Side-chain substitutions in an antibody Fv against the RimO TRAM domain

An antibody approaching this site must bury scattered aromatic and aliphatic side chains while accommodating the carboxylates, amides and exposed loop backbone around them. The site lies on the TRAM domain of the ribosomal protein uS12 methylthiotransferase RimO from Aliarcobacter butzleri. All structures and binding effects described here are predicted by computation, and none is measured.

Target sequence: ESEVGKTFEVYIDGESEEHEYLLSARKTIWAPSIDGEIYINDNELSEGEQIKFGQIYTVKITELVGDKLLATVIK

Starting Fv: VH: EVQLVESGGGLVQPGGSLRLSCAASGFTYSKLDAHWVRQAPGKGLEWVAYIRSGGSTTYYADSVKGRFTISADTSKNTAYLQMNSLRAEDTAVYYCARIISSDQYGFFAYWGQGTLVTVSS VL: DIQMTQSPSSLSASVGDRVTITCRASQSIDDDLAWYQQKPGKAPKLLIYSASYLRSGVPSRFSGSRSGTDFTLTISSLQPEDFATYYCQQYDSWPLTFGQGTKVEIK

Folding the sequences together gives this model.
Amino acid sequence: ESEVGKTFEVYIDGESEEHEYLLSARKTIWAPSIDGEIYINDNELSEGEQIKFGQIYTVKITELVGDKLLATVIK
Amino acid sequence: EVQLVESGGGLVQPGGSLRLSCAASGFTYSKLDAHWVRQAPGKGLEWVAYIRSGGSTTYYADSVKGRFTISADTSKNTAYLQMNSLRAEDTAVYYCARIISSDQYGFFAYWGQGTLVTVSS
Amino acid sequence: DIQMTQSPSSLSASVGDRVTITCRASQSIDDDLAWYQQKPGKAPKLLIYSASYLRSGVPSRFSGSRSGTDFTLTISSLQPEDFATYYCQQYDSWPLTFGQGTKVEIK
């Protein structure tokens, strides 16, 4: 609910189970606790950069839909 | 279930124009991005164009640069390929394709059925 | 532009055979390589991404590997539905480029 606009460090795992066209992410063990599953649907990476699976990224929560947190990769 | 449906293909004379559409459905929460990939009869695959979700970032293959324009209408979940100054070598099945997530590069996890463009006198 | 050189251009094999298809990139592309299967009259179907990640729903007889700029698609035991044309594709840099394809035919 109040998570929109906050940033977290997450691992990006690859295809989401429920929405295979989105990327699935999970917070790092040192990230603040958050409610909801994190789905990646956008990025602000530099031109030529790609998301690498299994790596840590900083994401910004942009929208809450039900129990789903939509996020953009910042860096 | 996700779906991509191309339309707008047909027979056109050299120098002519066509507008292809790619309607996307079932991609809940995904932002619209799109690639076009073509395949000439009996030939391999050739990437043609890309448009990034939510922005004006586009890329084109050199073979179509200046003649083709990719665009998107997010309110309709539809991407378009405007093809001008068509040549015989543009004859191909045109597929629209999407990657996983809205990365600016990637592998094509989703493909439409293709629409045939024939450029012939 | 990164050229993807795929070999062989065609091969004949029997059901049950182990099939290996290779793809060489003209420069380093990290693991940014995908493999596709295409049957006549159909759109390509993604099999492998990130060089070795099997897409959900693809049979485990398919596998991918990398050694430097050489990439390999392996079918451990060819099935009747595997007779198709296979393409590699790099997505490391623009423009995105495909190999020329490998047609796998019934012997």

Numbering is sequential along each chain. Antibody residues carry VH or VL, and residues without a chain label belong to the target. Initially, VH CDR-H1 lies against Y21, L22 and D42, CDR-H3 reaches from Y21 to F53, and VL forms salt bridges with E15 and K52. Each step is compared with the parent, the best design up to that point.

Step 1 makes VL S56A in CDR-L2, where the serine only grazes E15. Predicted affinity is essentially unchanged, and the parent is kept. The alanine has no persistent target contact, and VH Q104 loses a hydrogen bond to the S46 backbone. The serine hydroxyl appears to contribute little.

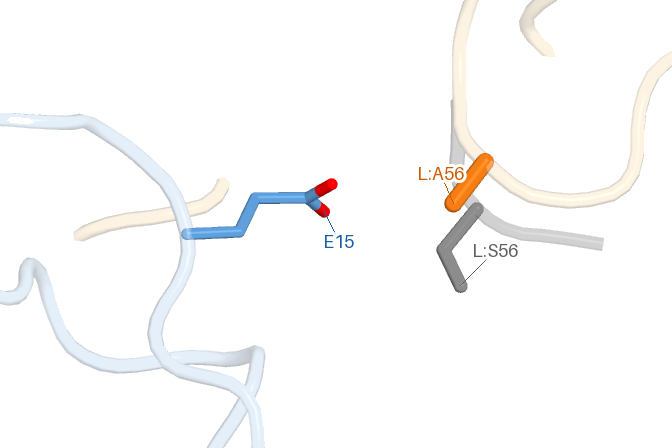
VL S56A near E15, with the old side chain in gray, the new one in orange and target residues in blue. These views use one predicted model apiece and draw its polar contacts as dashes; the text counts only contacts that most of the models share.

Step 2 combines VH Y105W in CDR-H3 with VL R55E in CDR-L2. The tyrosine packs against G48 and Q50 and hydrogen-bonds to the G48 backbone, while the arginine pairs with E15. The calculation disfavors the pair, which is dropped. No reliable bound structure emerges. A glutamate facing E15 could replace attraction with repulsion, and the indole may fit poorly, but the effects cannot be separated.

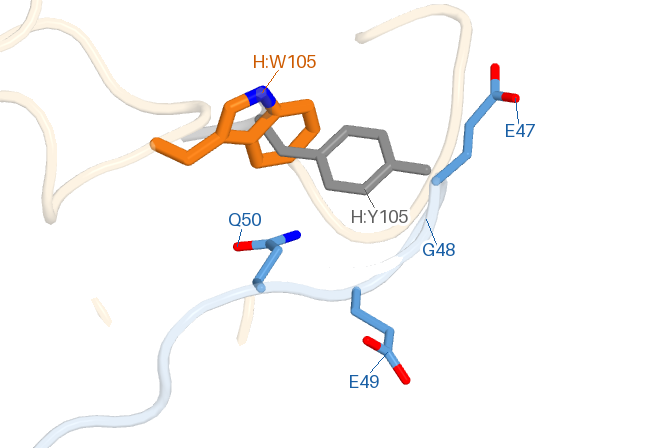
VH Y105W beside E47, G48, E49 and Q50, with the variant laid onto the parent's pose.

Step 3 introduces VH I99G in CDR-H3 and VL Y91D in CDR-L3. The isoleucine makes no lasting target contact; the tyrosine packs against Q50 and hydrogen-bonds to it through its own backbone. Predicted affinity is higher, and both substitutions are carried forward. VL D91 keeps the backbone bond and adds a side-chain hydrogen bond to Q50. VH G99 only brushes Y21, but VH R98 now packs on that ring and VH I100 reaches F53, while CDR-H1 gives up some contact with H19 and Y21. A polar partner for Q50 and room for CDR-H3 to resettle are both plausible contributions.

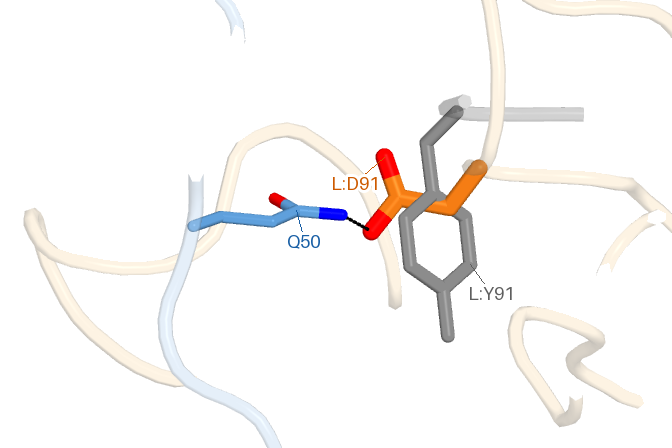
VL Y91D beside Q50.

Step 4 tests VH F27L, at a CDR-H1 phenylalanine that rests against Y21. The calculation shows no clear preference, so the parent stands. Leucine also packs on Y21, suggesting that this contact does not require an aromatic ring.

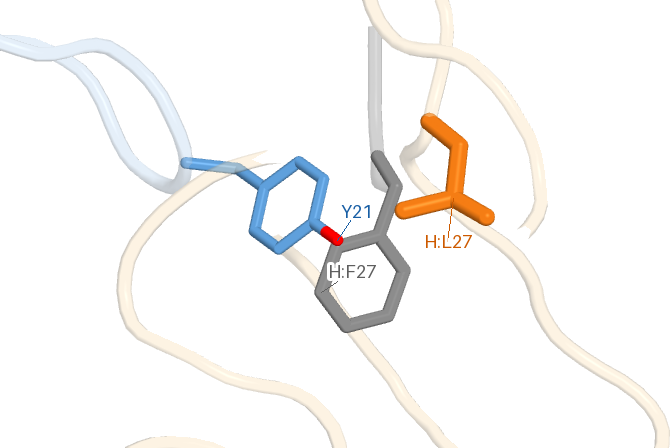
VH F27L beside Y21.

Step 5 brings together VH G99H, VH Y110E and VL Y53N. The glycine lies at the edge of Y21. VH Y110, at the end of CDR-H3, packs against E20 and Y21 and hydrogen-bonds to E15 and the Y21 backbone, while VL Y53 in CDR-L2 packs on F53. Predicted affinity is much lower, and the set is discarded. The complex cannot be modelled with confidence. Removing aromatic packing, placing a carboxylate near E15 and E20, and crowding the glycine position could each be responsible.

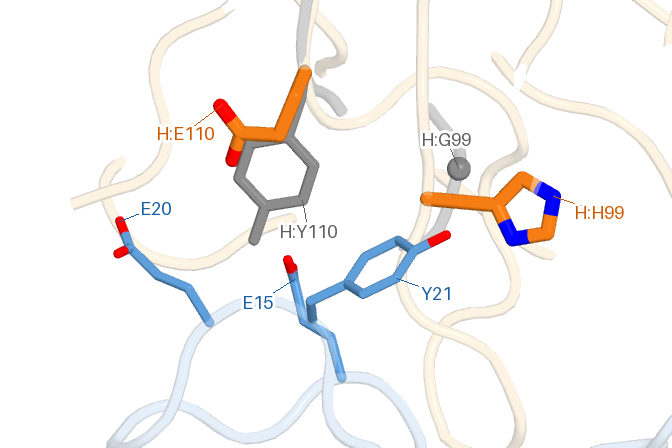
VH Y110E and VH G99H near E15, E20 and Y21, with the variant laid onto the parent's pose.

Step 6 pairs VH I100P with VH Y110Q. The CDR-H3 isoleucine packs against E15, L23 and F53, and the tyrosine covers E20 and Y21. This variant is disfavored by the calculation and set aside. Proline retains only the L23 contact, glutamine scarcely reaches Y21, and VH R98 no longer packs on that ring. Lost packing at either substituted position is a likely cause.

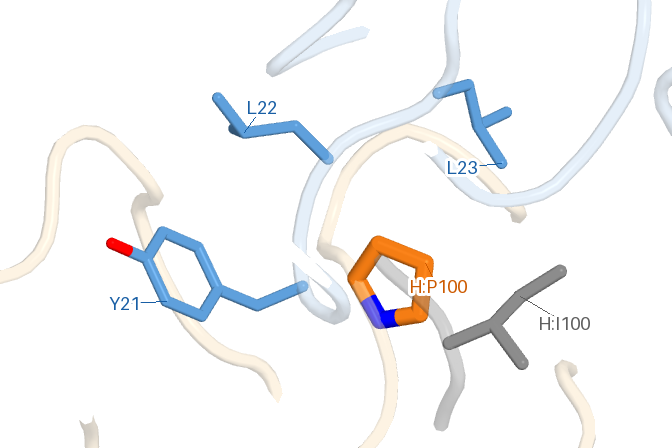
VH I100P near Y21, L22 and L23, with the parent laid onto the new pose.

Step 7 makes VH S30R, replacing a CDR-H1 serine that touches Y21. Predicted affinity stays about level, and the serine remains. The arginine finds no stable partner. Positive charge seems to offer little by itself, even against this acidic target.

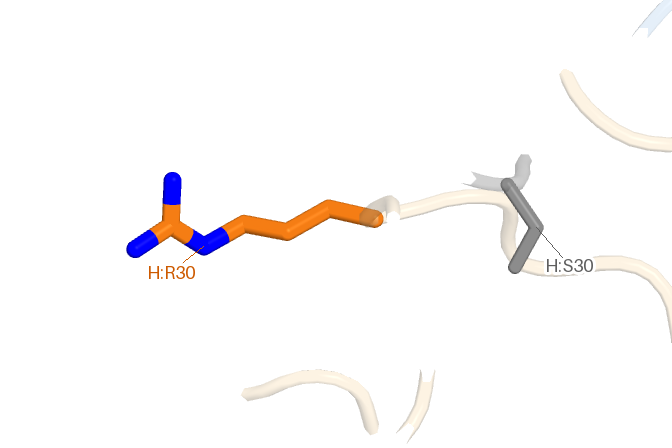
VH S30R, with the parent laid onto the new pose and no target residue near enough to draw.

Step 8 changes CDR-H3 with VH I100L, VH S101I and VH D103N. The isoleucine contacts E15, L23 and F53, and the serine contacts L23. The aspartate hydrogen-bonds to N43 but sits close to the like charge of D42. The combination is favored by the calculation and becomes the parent. VH L100 keeps E15 and F53, while VH I101 packs across L22, L23, I40, N41 and D42. VH N103 hydrogen-bonds to D42 and, through its backbone, to N43. Fuller burial of a nonpolar patch and replacement of repulsion by a hydrogen bond probably help, although their shares are unresolved.

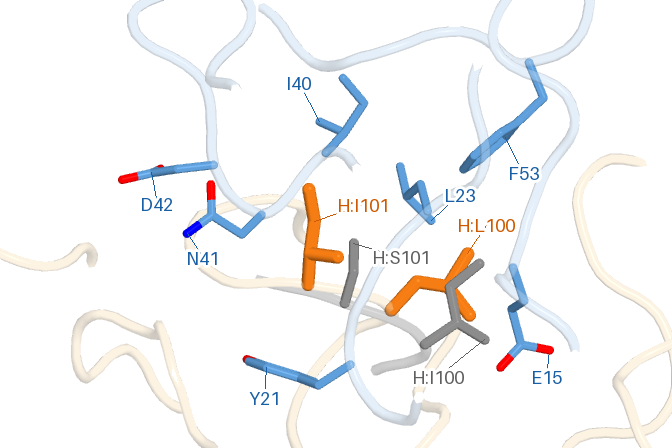
VH I100L and VH S101I among E15, Y21, L23, I40, N41, D42 and F53.

Step 9 introduces VH Y59V in CDR-H2, where the tyrosine lightly touches E47 and G48. Predicted affinity is lower, and the tyrosine is retained. Valine makes no steady target contact. Farther away, VH Q104 loses its bond to the I51 backbone, VH F107 leaves F53 and VL Y49 leaves G14. The slight direct contact hardly explains the result, so the ring may help position the wider interface.

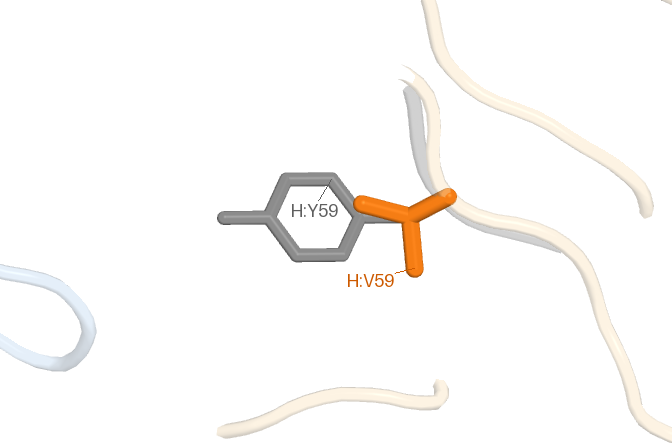
VH Y59V, with the parent laid onto the new pose and no target residue near enough to draw.

Step 10 makes VH N103G, removing the amide that hydrogen-bonds to D42. The calculation strongly disfavors it, and the parent is kept. Glycine preserves the backbone bond to N43, but the side-chain bond is gone and VH I101 loses I40. A new salt bridge from VH R52 to D42 does not compensate. This isolated substitution suggests that the asparagine matters, through its hydrogen bond, through restraint of the loop, or both.

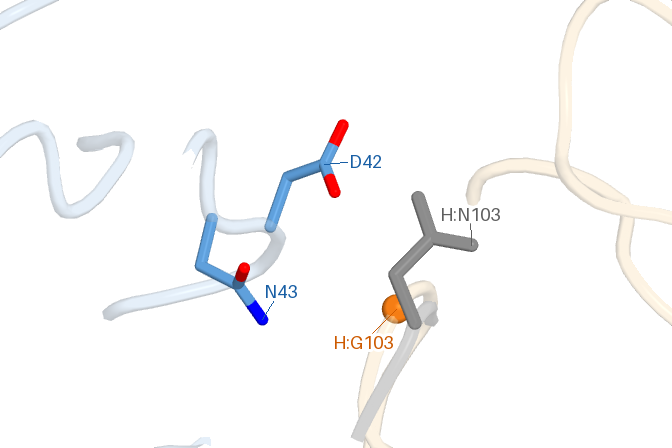
VH N103G beside D42 and N43.

Step 11 combines VH Y59L, VH F107A and VL D91K. The tyrosine skims E47 and G48, the CDR-H3 phenylalanine packs on F53, and the aspartate bonds to Q50 through side chain and backbone. Predicted affinity is far lower, and none is carried forward. Leucine just reaches E47, alanine has no regular contact, and lysine keeps only the backbone bond to Q50. VH L100 also loses F53, and VL Y49 loses G14 and the E15 backbone. The cost may reflect this broad loosening and cannot be assigned to one substitution.

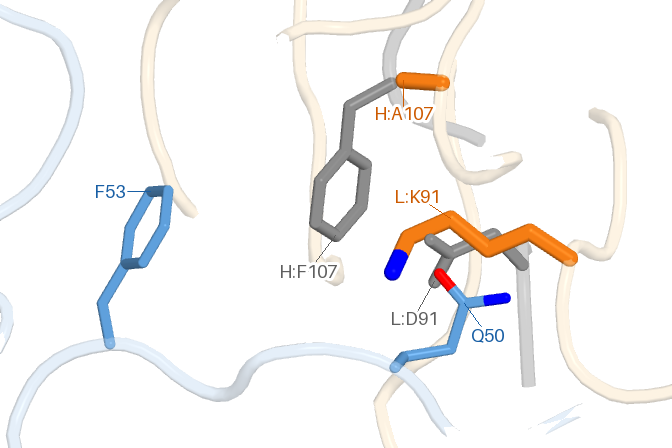
VL D91K and VH F107A near Q50 and F53.

Step 12 tests VL Y49Q with VL S50V. The framework tyrosine packs against G14, E15 and F53 and hydrogen-bonds to the E15 backbone; the CDR-L2 serine touches F53. The calculation finds little difference, leaving the parent in place. Glutamine makes only marginal contact with F53, and valine packs on K52. New contacts, including VH K31 on D42 and VH Y105 on E47, may offset the losses.

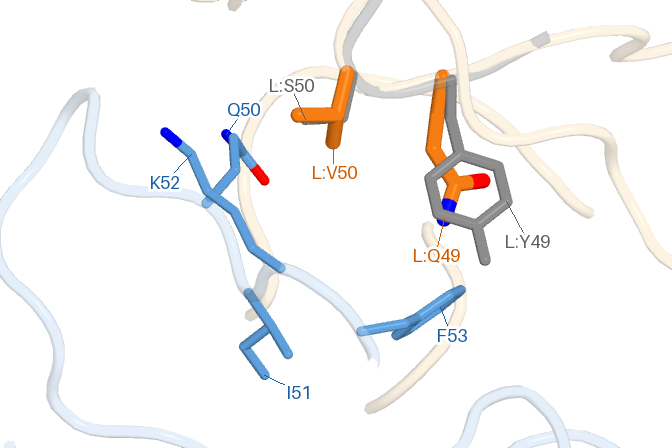
VL Y49Q and VL S50V near Q50, I51, K52 and F53, with the parent laid onto the new pose.

Step 13 makes VH F107P, replacing the ring that packs on F53. Predicted affinity is higher, and the proline is carried forward. It has no sustained target contact itself, but neighboring VH G106 gains a backbone hydrogen bond to Q50, and VH Y29 gains packing on K68. Proline may hold CDR-H3 in a suitable shape, which the alanine of step 11 would not do. The result also cautions against blaming that step on the missing phenylalanine ring.

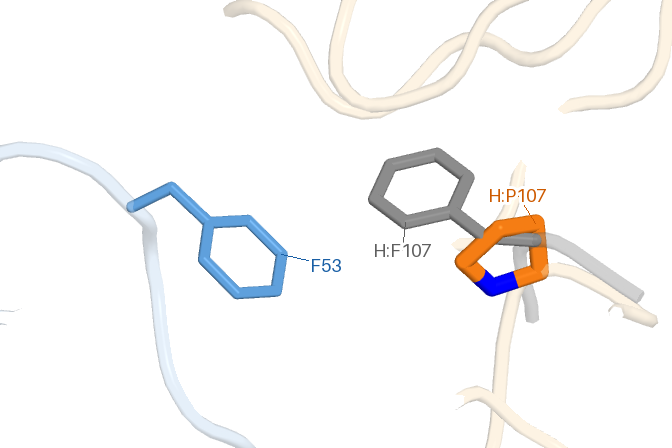
VH F107P near F53.

Step 14 introduces VL Y53F, at the tyrosine that lies against the target's F53. Predicted affinity is comparable, and the parent is unchanged. The phenylalanine preserves the packing, so the hydroxyl appears dispensable.

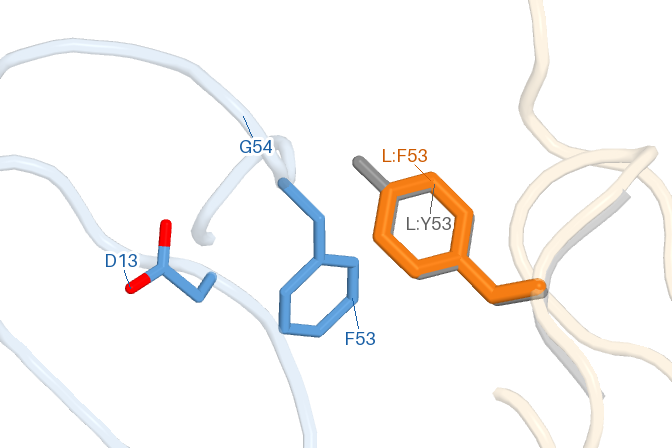
VL Y53F near the target's D13, F53 and G54.

Step 15 makes VH D33W in CDR-H1, where the aspartate has only a glancing contact with Y21. The substitution is heavily disfavored by the calculation and is dropped. Tryptophan gains no consistent target contact. Contacts shift around H19 and Y21, VH R52 loses a hydrogen bond to N43, and VH T57 leaves E47. The bulky indole may disturb the neighboring loops, though the contacts do not fully explain so large an effect.

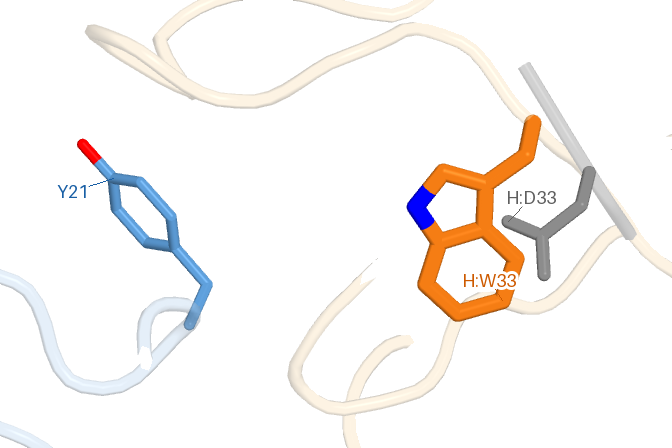
VH D33W near Y21.

Step 16 tests VH Y105K. The tyrosine packs on G48 and Q50, hydrogen-bonds to the G48 backbone and bonds through its own backbone to Q50. Predicted affinity is lower, so the tyrosine stays. Lysine reproduces those contacts, but VH Q104 and VH G106 lose hydrogen bonds to Q50. The tyrosine's particular shape may steady this stretch of the loop better than a flexible lysine does.

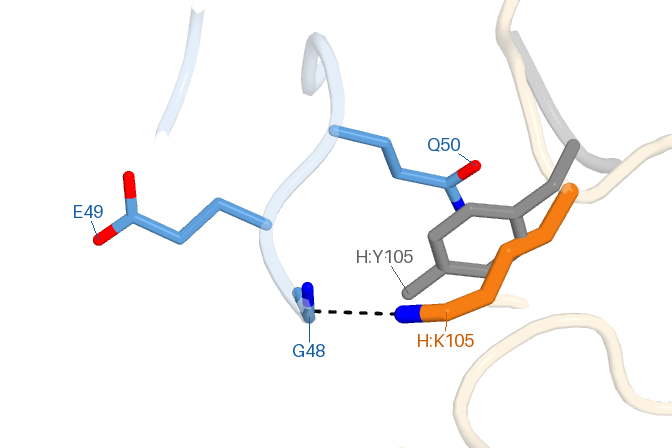
VH Y105K beside G48, E49 and Q50.

The best design overall is that of step 13, carrying VH I99G, VH I100L, VH S101I, VH D103N, VH F107P and VL Y91D. Its predicted affinity is much higher than that of the starting Fv, and its interface is modelled with confidence.

Final Fv: VH: EVQLVESGGGLVQPGGSLRLSCAASGFTYSKLDAHWVRQAPGKGLEWVAYIRSGGSTTYYADSVKGRFTISADTSKNTAYLQMNSLRAEDTAVYYCARGLISNQYGPFAYWGQGTLVTVSS VL: DIQMTQSPSSLSASVGDRVTITCRASQSIDDDLAWYQQKPGKAPKLLIYSASYLRSGVPSRFSGSRSGTDFTLTISSLQPEDFATYYCQQDDSWPLTFGQGTKVEIK

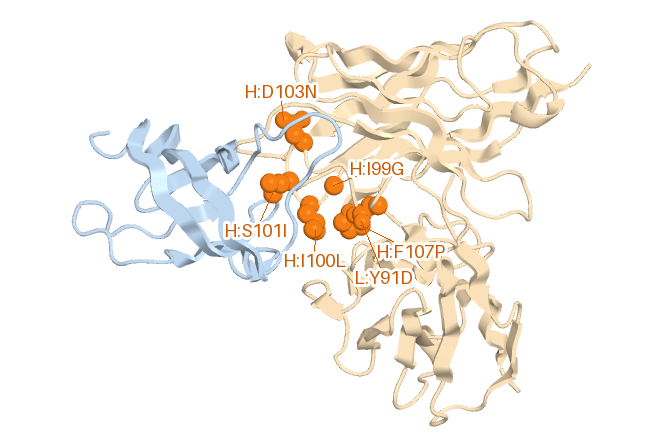
The final complex, with the target in pale blue, the Fv in pale orange and side chains that differ from the start as orange spheres.

The predictions favor an interface built around CDR-H3. VH L100 and VH I101 supply aliphatic packing against F53 and the L22, L23 and I40 patch, and VH N103 offers a neutral hydrogen-bond donor to D42. VH Y105 lies along G48 and Q50, VL D91 provides a polar neighbor for Q50, and VH G99 and VH P107 probably shape the loop. Of these residues, only the asparagine, tyrosine and proline have support from single substitutions.

Around this center, the preferred model keeps tyrosines at VH Y59 near E47 and VH Y110 against E20 and Y21. It also keeps VL R55 opposite E15, along with contacts never varied here: VH Y29 on L22, V65 and L70, and VL aspartates around K52. VH F27 tolerates leucine, and VL Y53 tolerates phenylalanine. The calculations argue against glycine at VH 103, tryptophan at VH 33, valine at VH 59 and lysine at VH 105. Less directly, they discourage carboxylates facing E15, E20 or D42.